# Reshaping a nanobody against a bacterial isomerase

The target is bacterial 1-(5-phosphoribosyl)-5-[(5-phosphoribosylamino)methylideneamino] imidazole-4-carboxamide isomerase, an enzyme of histidine biosynthesis.

Target sequence: MLIIPAIDIIGGKVVRLEKGDFNKEKVYSDDPVQIARKWEEKGAKLLHIVDLDGAREGKMKNQDMIIKVIKNIKTPCEAGGGIRDKSDIEYFLNSGARRVVLGTRAFEDPRYLEELISEFREKIAVGVDFSGNKVVKKGWQETTGLSPMFIVQEMQKMGVKTIVVTDISVDGTLKGPKIGRLKQILNTVNISVIASGGISSLEDIKKLREIKNKNLEGVIIGKALYEGKIDLKEAIEIAEPRGSCSSFDSEQTQYHKGTGHARKNAETDV

Starting nanobody, 113 residues: QVQLQESGGGLVQAGGSLRLSCAASGNIFSFYHMGWYRQAPGKEREFVAAISNRGSTYYADSVKGRFTISRDNAKNTVYLQMNSLKPEDTAVYYCASIFNDYWGQGTQVTVSS

Here is the predicted structure of the unmutated complex.
């Protein structure tokens, strides 16, 4: 299970919102590149970067900053927020993004979405934001009345290979994730799932790991990393399978042998 | 641009049936996810039923087994068959494109005891 640090950008700055509320913004850095390098040094294997201005406005606003991040680190990145069409997708992919994340606005033209999925396949993911049993739209301002299970089934039928599911009721709150709904989503589809929302402790990561579902690709962590509630290196050691081969082998032997016992002790200290 | 027009509302006794229609203008109707919503006086608008562009259906718990949503893409029309109607189904019913914010003006459904 991957641990995926989030980098949310407003006006070229690294921020976090509480429940997506732009009136509850907290700025953590003026330098997204420096933050991305920090997460890379801590062992991140994928970064999740969101243009929050772009998401709010329905068009890209921070694309130059996101590309600057991508080009200044070796860690793969996925990018989202304000992506409208094929040219926007190609812009990020040609600039070195691993994947592009489309928001729920992608459902405005389902035929065009199907065309994009057919062309780009695993290089795009589709985001589903929900509260309780209801999918939301328009930057989390309105409910559709549709269940997340219905929507993820529709995305699978359209040929989507990866979904990003966000529980907005706990996002940015540090109140822990709602595991029950995530399990329902994971049991409804047979495609890759990335989970987001409410992760606040190493104990939450252990609970997510214990789901033991092969389709759970990873978990996105935001506020808990910036607030120091979770150490990224420890989170990765808990979440990653023992004995995995990795392109980042330079750290593996020291941390895996010693930290196996230290992780157990750290678990009791959390 | 899409315009939506509902029809088929009216007064019906409890246990009766009505069929609502939603006619759309425009050449791309068949590509949209369509739904029905309703609003009773003094209440918030609530979800009733949805049909995807591919024909998959989803229903609010309050109407499962009584209501059936369907679409005829050749006629650019969405239907809501409402059976076993109850007084609490009384509302203005709106047709909508779920993700595009096209809304009809609504049709009144009144279910008497």
């Amino acid at each position: 299970m991957l641990i995926i640090p989030a980098i949310d950008i407003i006006g070229g700055k690294v921020v976090r919102l509480e429940k997506g509320d732009f009136n509850k913004e907290k700025v953590y850095s003026d330098d997204p590149v420096q933050i991305a390098r920090k997460w890379e040094e801590k062992g991140a294997k994928l970064l999740h970067i969101v243009d929050l201005d772009g998401a709010r406005e329905g068009k890209m606003k921070n694309q130059d900053m996101i590309i600057k991040v991508i080009k200044n680190i070796k860690t793969p990145c996925e990018a989202g927020g304000g992506i409208r069409d094929k040219s926007d997708i190609e812009y990020f992919l040609n600039s070195g993004a691993r994947r592009v994340v489309l928001g729920t606005r992608a459902f405005e033209d389902p035929r065009y979405l199907e065309e994009l999925i057919s062309e780009f396949r695993e290089k795009i993911a589709v985001g589903v934001d929900f509260s309780g049993n209801k999918v939301v739209k328009k930057g989390w301002q309105e409910t559709t009345g549709l269940s997340p299970m219905f929507i993820v089934q529709e995305m699978q039928k359209m040929g989507v290979k990866t979904i990003v599911v966000t529980d907005i009721s706990v996002d940015g709150t540090l109140k822990g994730p709602k595991i029950g709904r995530l399990k329902q989503i994971l049991n409804t589809v047979n495609i890759s799932v990335i989970a987001s929302g409410g992760i606040s402790s190493l104990e939450d990561i252990k609970k997510l790991r214990e789901i033991k579902n092969k389709n759970l690709e990873g978990v996105i962590i935001g506020k808990a990393l910036y607030e120091g509630k979770i150490d990224l290196k420890e989170a990765i050691e808990i979440a990653e399978p023992r004995g995995s081969c990795s392109s980042f082998d330079s750290e593996q032997t020291q941390y895996h042998k010693g930290t196996g016992h230290a992780r157990k002790n750290a678990e009791t200290d959390v | 641009q899409v315009q939506l027009q509902e029809s088929g509302g009216g007064l019906v006794q409890a246990g009766g049936s009505l069929r609502l229609s939603c006619a759309a203008s425009g050449n791309i109707f068949s590509f949209y996810h369509m739904g029905w919503y309703r609003q009773a006086p003094g209440k918030e608008r609530e979800f009733v039923a949805a049909i995807s562009n591919r024909g998959s259906t989803y229903y609010a718990d309050s109407v499962k087994g009584r209501f059936t949503i369907s679409r005829d893409n050749a006629k650019n029309t969405v239907y809501l068959q409402m059976n076993s109607l109850k007084p609490e189904d009384t509302a203005v019913y709106y047709c909508a494109s779920i993700f595009n914010d096209y809304w009809g003006q609504g049709t009144q459904v009144t279910v008497s005891s």

The site spans helices, a strand and adjoining loops. It combines hydrophobic residues (Phe107, Pro110, Leu146, Phe150, Ile151) with charged ones, including Arg111, Glu114, Lys137 and Glu154. The nanobody meets it with its framework and its binding loops, CDR1, CDR2 and CDR3.

Numbering is sequential along each chain. In what follows, residues up to 101 are the binder's, and higher numbers are the target's. Structures and changes in binding are all computed predictions, not measurements. Each trial modifies the parent, the best design so far.

## Trial 1

Problem: What follows from changing phenylalanine 31 to tyrosine and tyrosine 32 to aspartate in CDR1, with asparagine 100 to tyrosine in CDR3?

Solution: The variant is predicted to bind far worse and is dropped. Positions 31 and 100 keep their contacts with Arg111 and Glu108, but His33 leaves Pro110. Placing Asp32 near acidic Glu108 may be unfavorable, though the contacts hardly explain so large a loss.

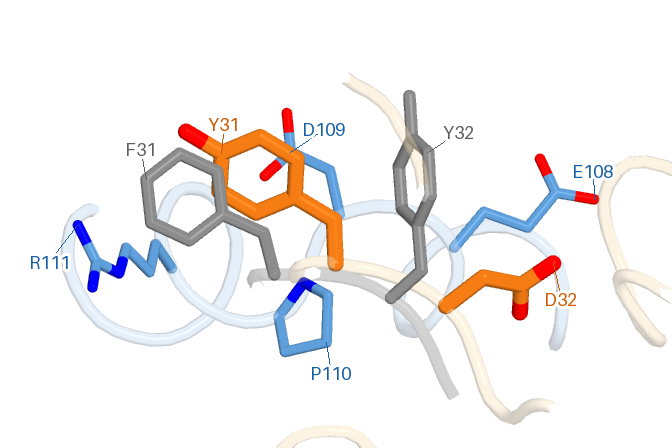
Phenylalanine 31 to tyrosine and tyrosine 32 to aspartate, with old side chains gray, new ones orange, and target residues Glu108 through Arg111 blue. Each close-up shows one of several predicted models, with close polar atoms joined by dashes; the discussion ignores those that don't recur across predictions.

## Trial 2

Problem: How does the parent take tyrosine 32 to lysine, serine 52 to asparagine, threonine 57 to leucine and phenylalanine 99 to tyrosine?

Solution: These replacements are expected to hurt greatly, so the parent stays. In the parent, Ser52 in CDR2 hydrogen-bonds to Glu154, and Phe99 lies against Phe107, Leu146 and Ile151. The variant cannot be placed reliably, leaving the cause unknown.

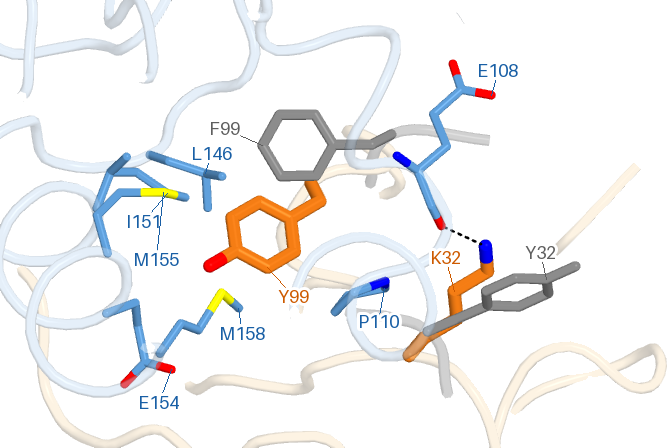
Phenylalanine 99 to tyrosine and tyrosine 32 to lysine, with target Pro110, Leu146 and Ile151.

## Trial 3

Problem: What about arginine 54 to isoleucine, isoleucine 98 to valine, phenylalanine 99 to tyrosine and asparagine 100 to leucine?

Solution: Predicted binding is much worse, and nothing is kept. No dependable structure emerges, but isoleucine cannot reproduce the salt bridge from Arg54 to Glu114, which may contribute.

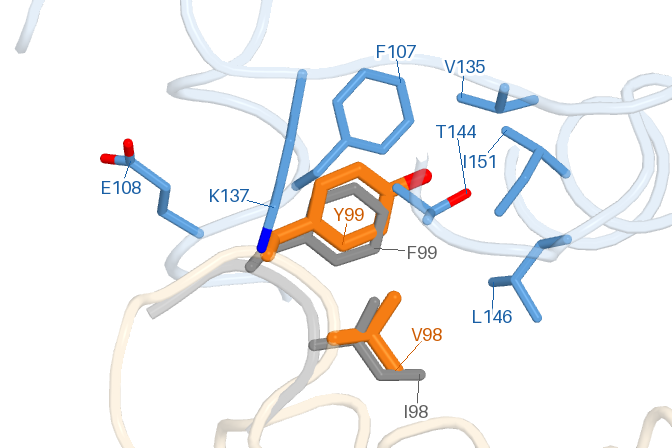
Phenylalanine 99 to tyrosine and isoleucine 98 to valine, with target Phe107, Thr144 and Leu146.

## Trial 4

Problem: Do arginine 54 to serine in CDR2 and aspartate 101 to isoleucine in CDR3 help or hurt?

Solution: They are expected to hurt and are discarded. The salt bridges from Arg54 to Glu114 and from Asp101 to Lys137 and Lys138 disappear. Ser54 hydrogen-bonds to Glu154 and Ile101 rests against Glu108, apparently too little compensation as neighboring contacts also shift.

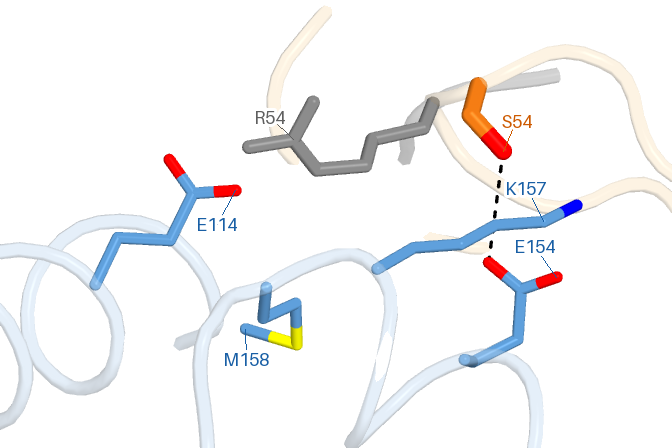
Arginine 54 to serine, with target Glu114 and Glu154.

## Trial 5

Problem: What comes of phenylalanine 31 to glutamine, serine 52 to lysine, arginine 54 to asparagine and isoleucine 98 to phenylalanine?

Solution: The parent stands, as this design is predicted to bind far worse. Its position on the target is uncertain. Larger side chains might crowd the places where Ser52 meets Glu154 and Ile98 meets Thr144 and Leu146.

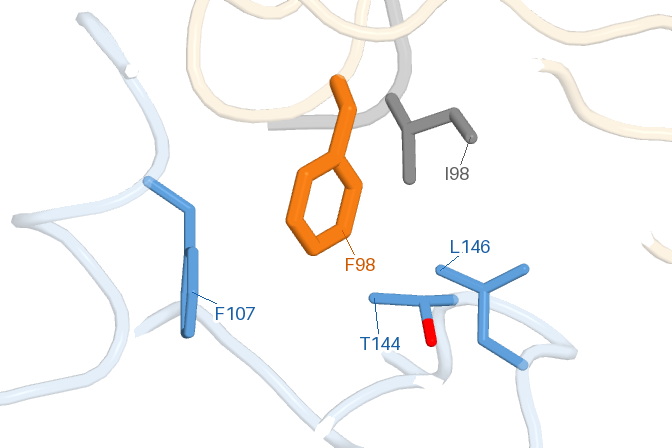
Isoleucine 98 to phenylalanine, overlaid on the parent's pose, with target Phe107, Thr144 and Leu146.

## Trial 6

Problem: How do tyrosine 32 to isoleucine and, in CDR2, alanine 50 to arginine and tyrosine 58 to glycine fare?

Solution: They are expected to hurt badly and are dropped. No trustworthy complex is available to show why. Glycine removes the ring that covered Leu146, Ser147 and Phe150, while Arg50 may bring a bulky charge toward hydrophobic Leu146.

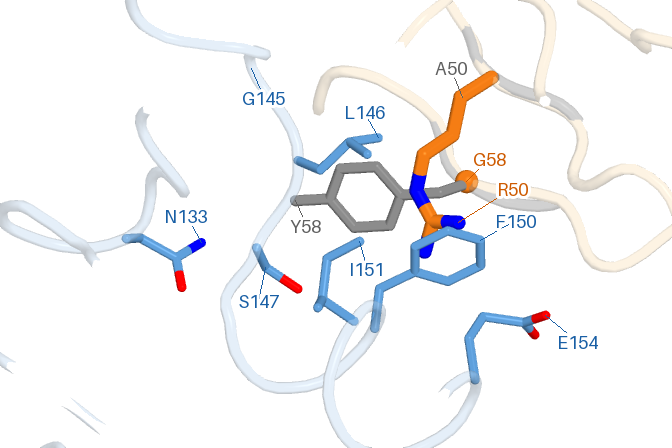
Tyrosine 58 to glycine and alanine 50 to arginine, overlaid on the parent's pose, with target Leu146 and Phe150.

## Trial 7

Problem: What is the effect of serine 52 to lysine, tyrosine 58 to threonine and asparagine 100 to glutamine?

Solution: Much worse binding is predicted, so the parent remains. The variant finds no convincing placement. Lysine could in principle pair with Glu154, but may be too long to substitute for serine here.

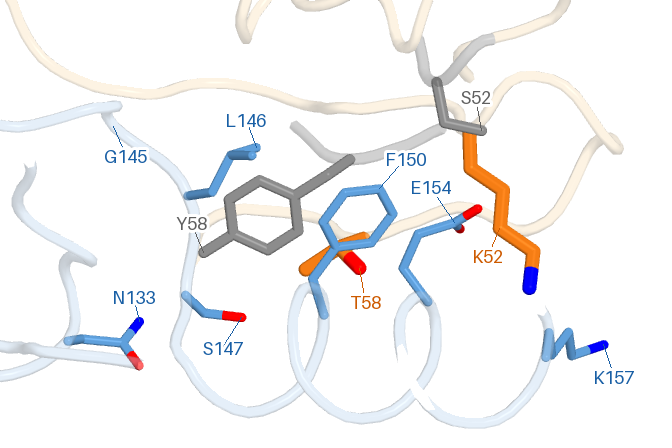
Tyrosine 58 to threonine and serine 52 to lysine, with target Ser147, Phe150 and Glu154.

## Trial 8

Problem: What comes of histidine 33 to phenylalanine in CDR1, with asparagine 53 to arginine and tyrosine 58 to aspartate in CDR2?

Solution: This design is predicted to bind better and becomes the parent. Phe33 keeps histidine's contact with Pro110 and adds Phe150 and Glu154, plausibly suiting this partly hydrophobic surface. Asp58 still touches Phe150 and hydrogen-bonds to the side chain and backbone of Ser147.

Arg53 has no stable partner, but unchanged Tyr32 now engages Pro110 and Glu154. The gain cannot be assigned to any one replacement.

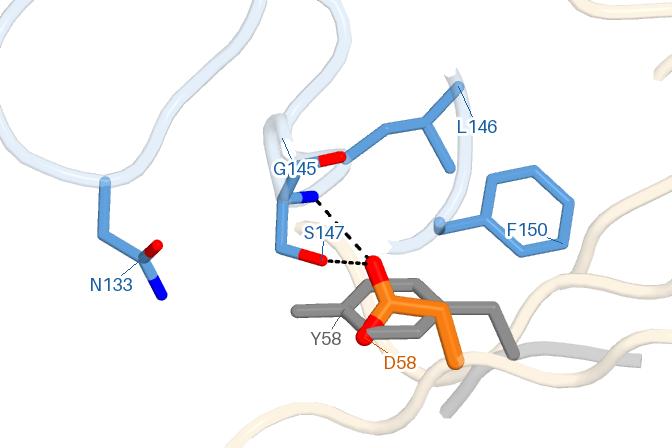
Tyrosine 58 to aspartate, with target Leu146, Ser147 and Phe150.

## Trial 9

Problem: Do tyrosine 32 to tryptophan and aspartate 101 to tyrosine help or hurt?

Solution: Predicted binding is about the same, and the parent stays. Trp32 keeps Pro110 and Met158 but loses the hydrogen bond to Glu154. Tyr101 lies along Lys137 and Lys138 and hydrogen-bonds to the former, perhaps offsetting the lost salt bridges.

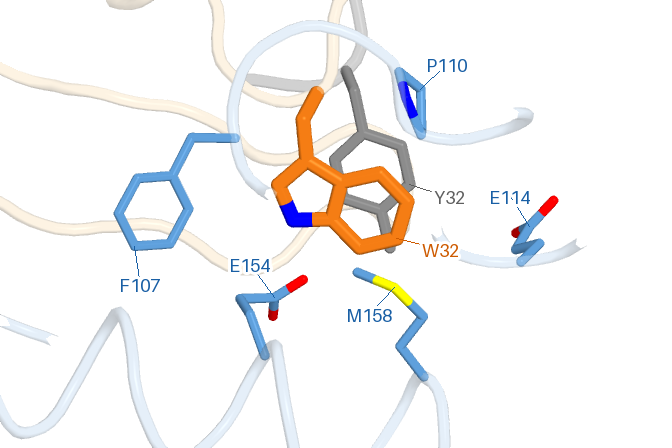
Tyrosine 32 to tryptophan, with target Pro110, Glu154 and Met158.

## Trial 10

Problem: What about phenylalanine 29 to tyrosine and tyrosine 32 to histidine in CDR1, with isoleucine 98 to histidine and aspartate 101 to glutamate in CDR3?

Solution: The set is expected to hurt greatly and is rejected. Tyr29 and Glu101 preserve the earlier contacts, while His32 loses Met158. His98 gives up Thr144 and the backbone hydrogen bond to Lys137, suggesting that a polar ring fits poorly where isoleucine sat.

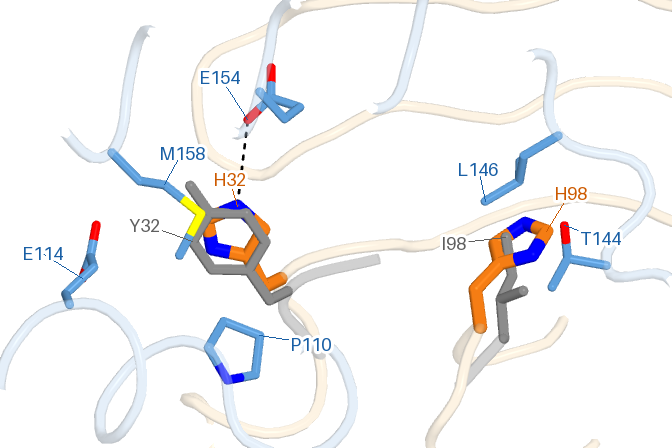
Tyrosine 32 to histidine and isoleucine 98 to histidine, with target Thr144, Leu146 and Glu154.

## Trial 11

Problem: How does the parent take phenylalanine 29 to methionine, tyrosine 32 to phenylalanine, arginine 54 to serine and phenylalanine 99 to leucine?

Solution: Little change in binding is predicted, and none is adopted. Leu99 retains only Phe107, and Ser54 loses arginine's salt bridges while hydrogen-bonding to Glu154. New hydrophobic contacts, Phe32 with Phe107 and Phe33 with Leu146, may compensate.

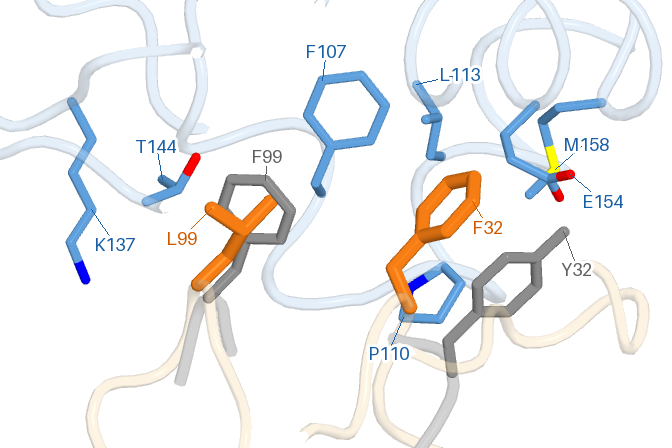
Tyrosine 32 to phenylalanine and phenylalanine 99 to leucine, with target Phe107, Pro110 and Met158.

## Trial 12

Problem: What follows from phenylalanine 29 to leucine, tyrosine 32 to aspartate, serine 56 to alanine and aspartate 101 to threonine?

Solution: The variant is predicted to bind about as well as the parent, which remains. Asp32 sits near like-charged Glu154, Ala56 loses hydrogen bonds to Glu154 and Lys157, and Thr101 trades salt bridges for a hydrogen bond to Lys137. Although Arg54 gains Met158, the contacts do not explain this tolerance.

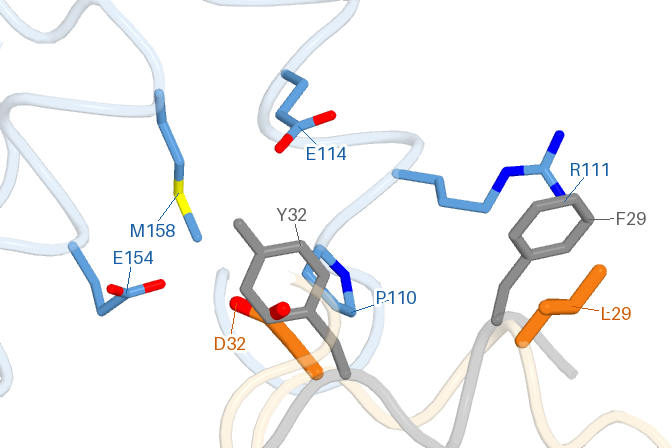
Tyrosine 32 to aspartate and phenylalanine 29 to leucine, with target Pro110, Arg111 and Glu154.

## Trial 13

Problem: How do isoleucine 98 to lysine and phenylalanine 99 to asparagine, neighbors in CDR3, fare?

Solution: Far worse binding is predicted, and both are dropped. Their packing against Thr144, Leu146 and Ile151 vanishes, as does the backbone bond to Lys137. Asn99 hydrogen-bonds to the backbone of Phe107, but polar side chains probably cover this hydrophobic patch poorly.

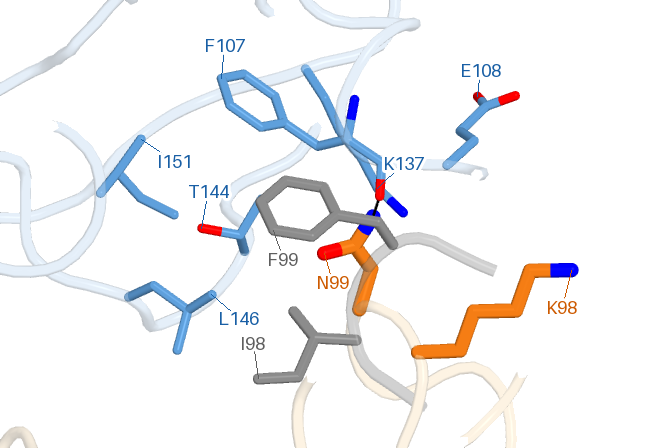
Phenylalanine 99 to asparagine and isoleucine 98 to lysine, with target Phe107, Leu146 and Ile151.

## Trial 14

Problem: What is the effect of serine 52 to tyrosine and aspartate 101 to tryptophan?

Solution: The pair is expected to hurt severely and is discarded. Tyr52 reaches Glu114 and Met158, while Tyr32 loses Glu154 and Met158, as though the rings compete for space. Trp101 touches Thr144 but forfeits the salt bridges to the target's lysines.

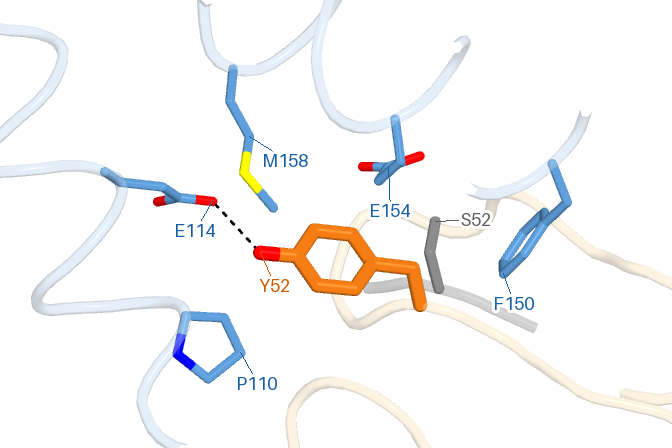
Serine 52 to tyrosine, with target Glu114, Glu154 and Met158.

## Trial 15

Problem: Do tyrosine 32 to phenylalanine and phenylalanine 99 to tyrosine help or hurt?

Solution: Together they are expected to help, and both carry forward. Lacking a hydroxyl, Phe32 leaves Glu154 and settles among hydrophobic Phe107, Pro110, Leu113, Met155 and Met158. Tyr99 keeps Phe107 and Thr144, exchanging Leu146 and Ile151 for the more polar Thr104 and Lys137. Its poor showing in trials 2 and 3 therefore probably depends on the residues accompanying it.

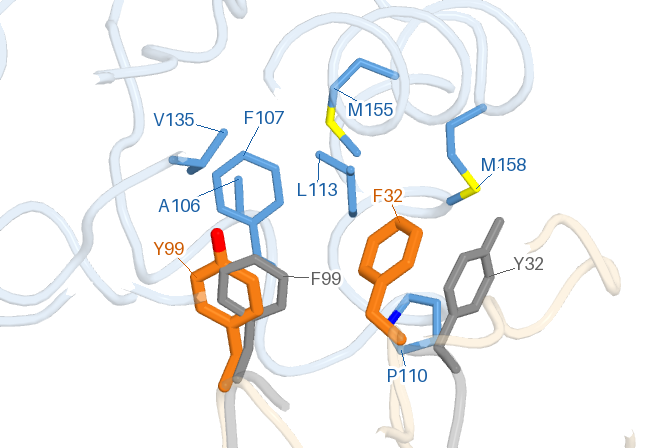
Phenylalanine 99 to tyrosine and tyrosine 32 to phenylalanine, with target Phe107, Leu113 and Met155.

## Trial 16

Problem: What about serine 56 to arginine in CDR2 and asparagine 100 to aspartate in CDR3?

Solution: The design is predicted to bind worse, so the parent stays. Arg56 gains a salt bridge to Glu154 and hydrogen bonds to Gln153 and the Phe150 backbone. Asp100, lacking asparagine's amide donor, loses the bond to the backbone of acidic Glu108. That loss, or the cost of confining a flexible arginine, may outweigh the gains.

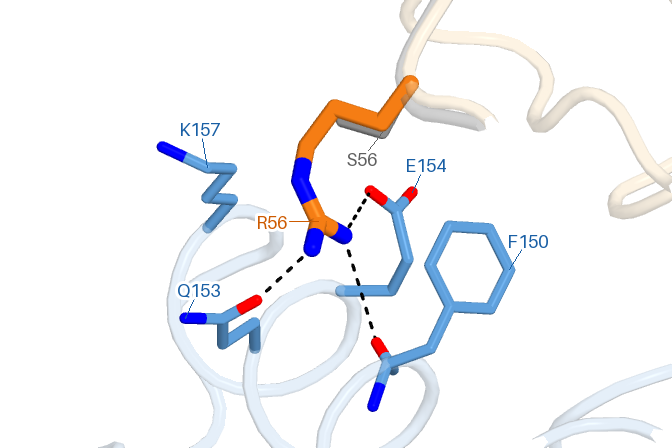
Serine 56 to arginine, with target Phe150, Gln153 and Glu154.

## Trial 17

Problem: What follows from phenylalanine 29 to aspartate, serine 30 to aspartate and phenylalanine 32 to tyrosine in CDR1, with serine 56 to glycine?

Solution: Better binding is predicted, and all are kept. Positions 29 and 30, which only grazed the target, now both form salt bridges with Arg111. Tyr32 regains its hydrogen bond to Glu154, while Gly56 surrenders serine's bonds. Charge pairing is a plausible source of the gain, though it is not tested alone.

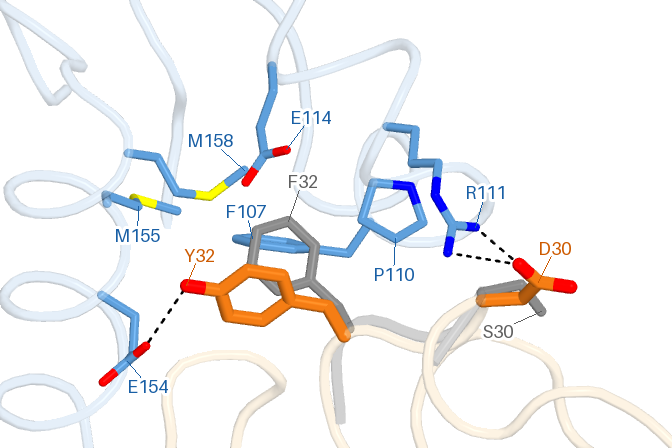
Phenylalanine 32 to tyrosine and serine 30 to aspartate, with target Pro110, Arg111 and Glu154.

## What this target wants from a binder

The best design combines trials 8, 15 and 17 and is predicted to bind far better than the start, with a confidently modelled interface. Its new residues are Asp29, Asp30, Phe33, Arg53, Gly56, Asp58 and Tyr99.

Final sequence: QVQLQESGGGLVQAGGSLRLSCAASGNIDDFYFMGWYRQAPGKEREFVAAISRRGGTDYADSVKGRFTISRDNAKNTVYLQMNSLKPEDTAVYYCASIYNDYWGQGTQVTVSS

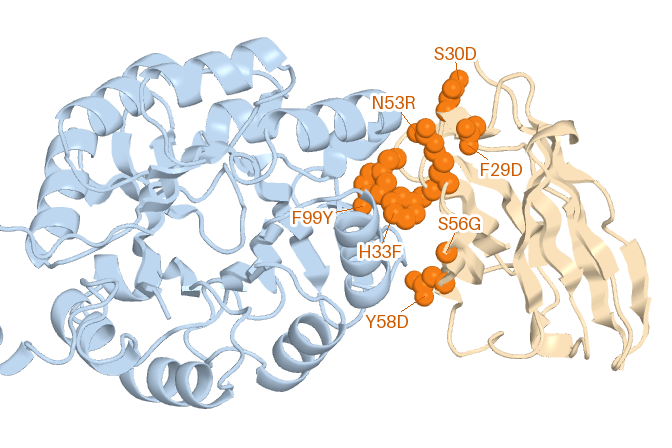
The whole final complex, with the target pale blue, the binder pale orange, and side chains that differ from the start as orange spheres.

The predictions favor aromatic residues at 32, 33 and 99, with isoleucine at 98, covering the target's Phe107, Pro110, Leu146, Phe150 and Ile151. Framework Tyr37 and Phe47 hold the loop from Thr144 to Leu146.

Around this core they favor matched polar partners: aspartates at 29 and 30 for Arg111, a small serine at 52 for Glu154, aspartate at 58 for Ser147, and asparagine at 100 for the Glu108 backbone. Arg53 and Arg54 pair with Glu114, and Asp101 with Lys137 and Lys138, though 54 and 101 tolerate replacement in some combinations.

The predictions disfavor designs with larger residues at 52, polar or aromatic ones at 98, or a replaced Asn100. Because replacements always come in groups, each of these preferences remains an inference.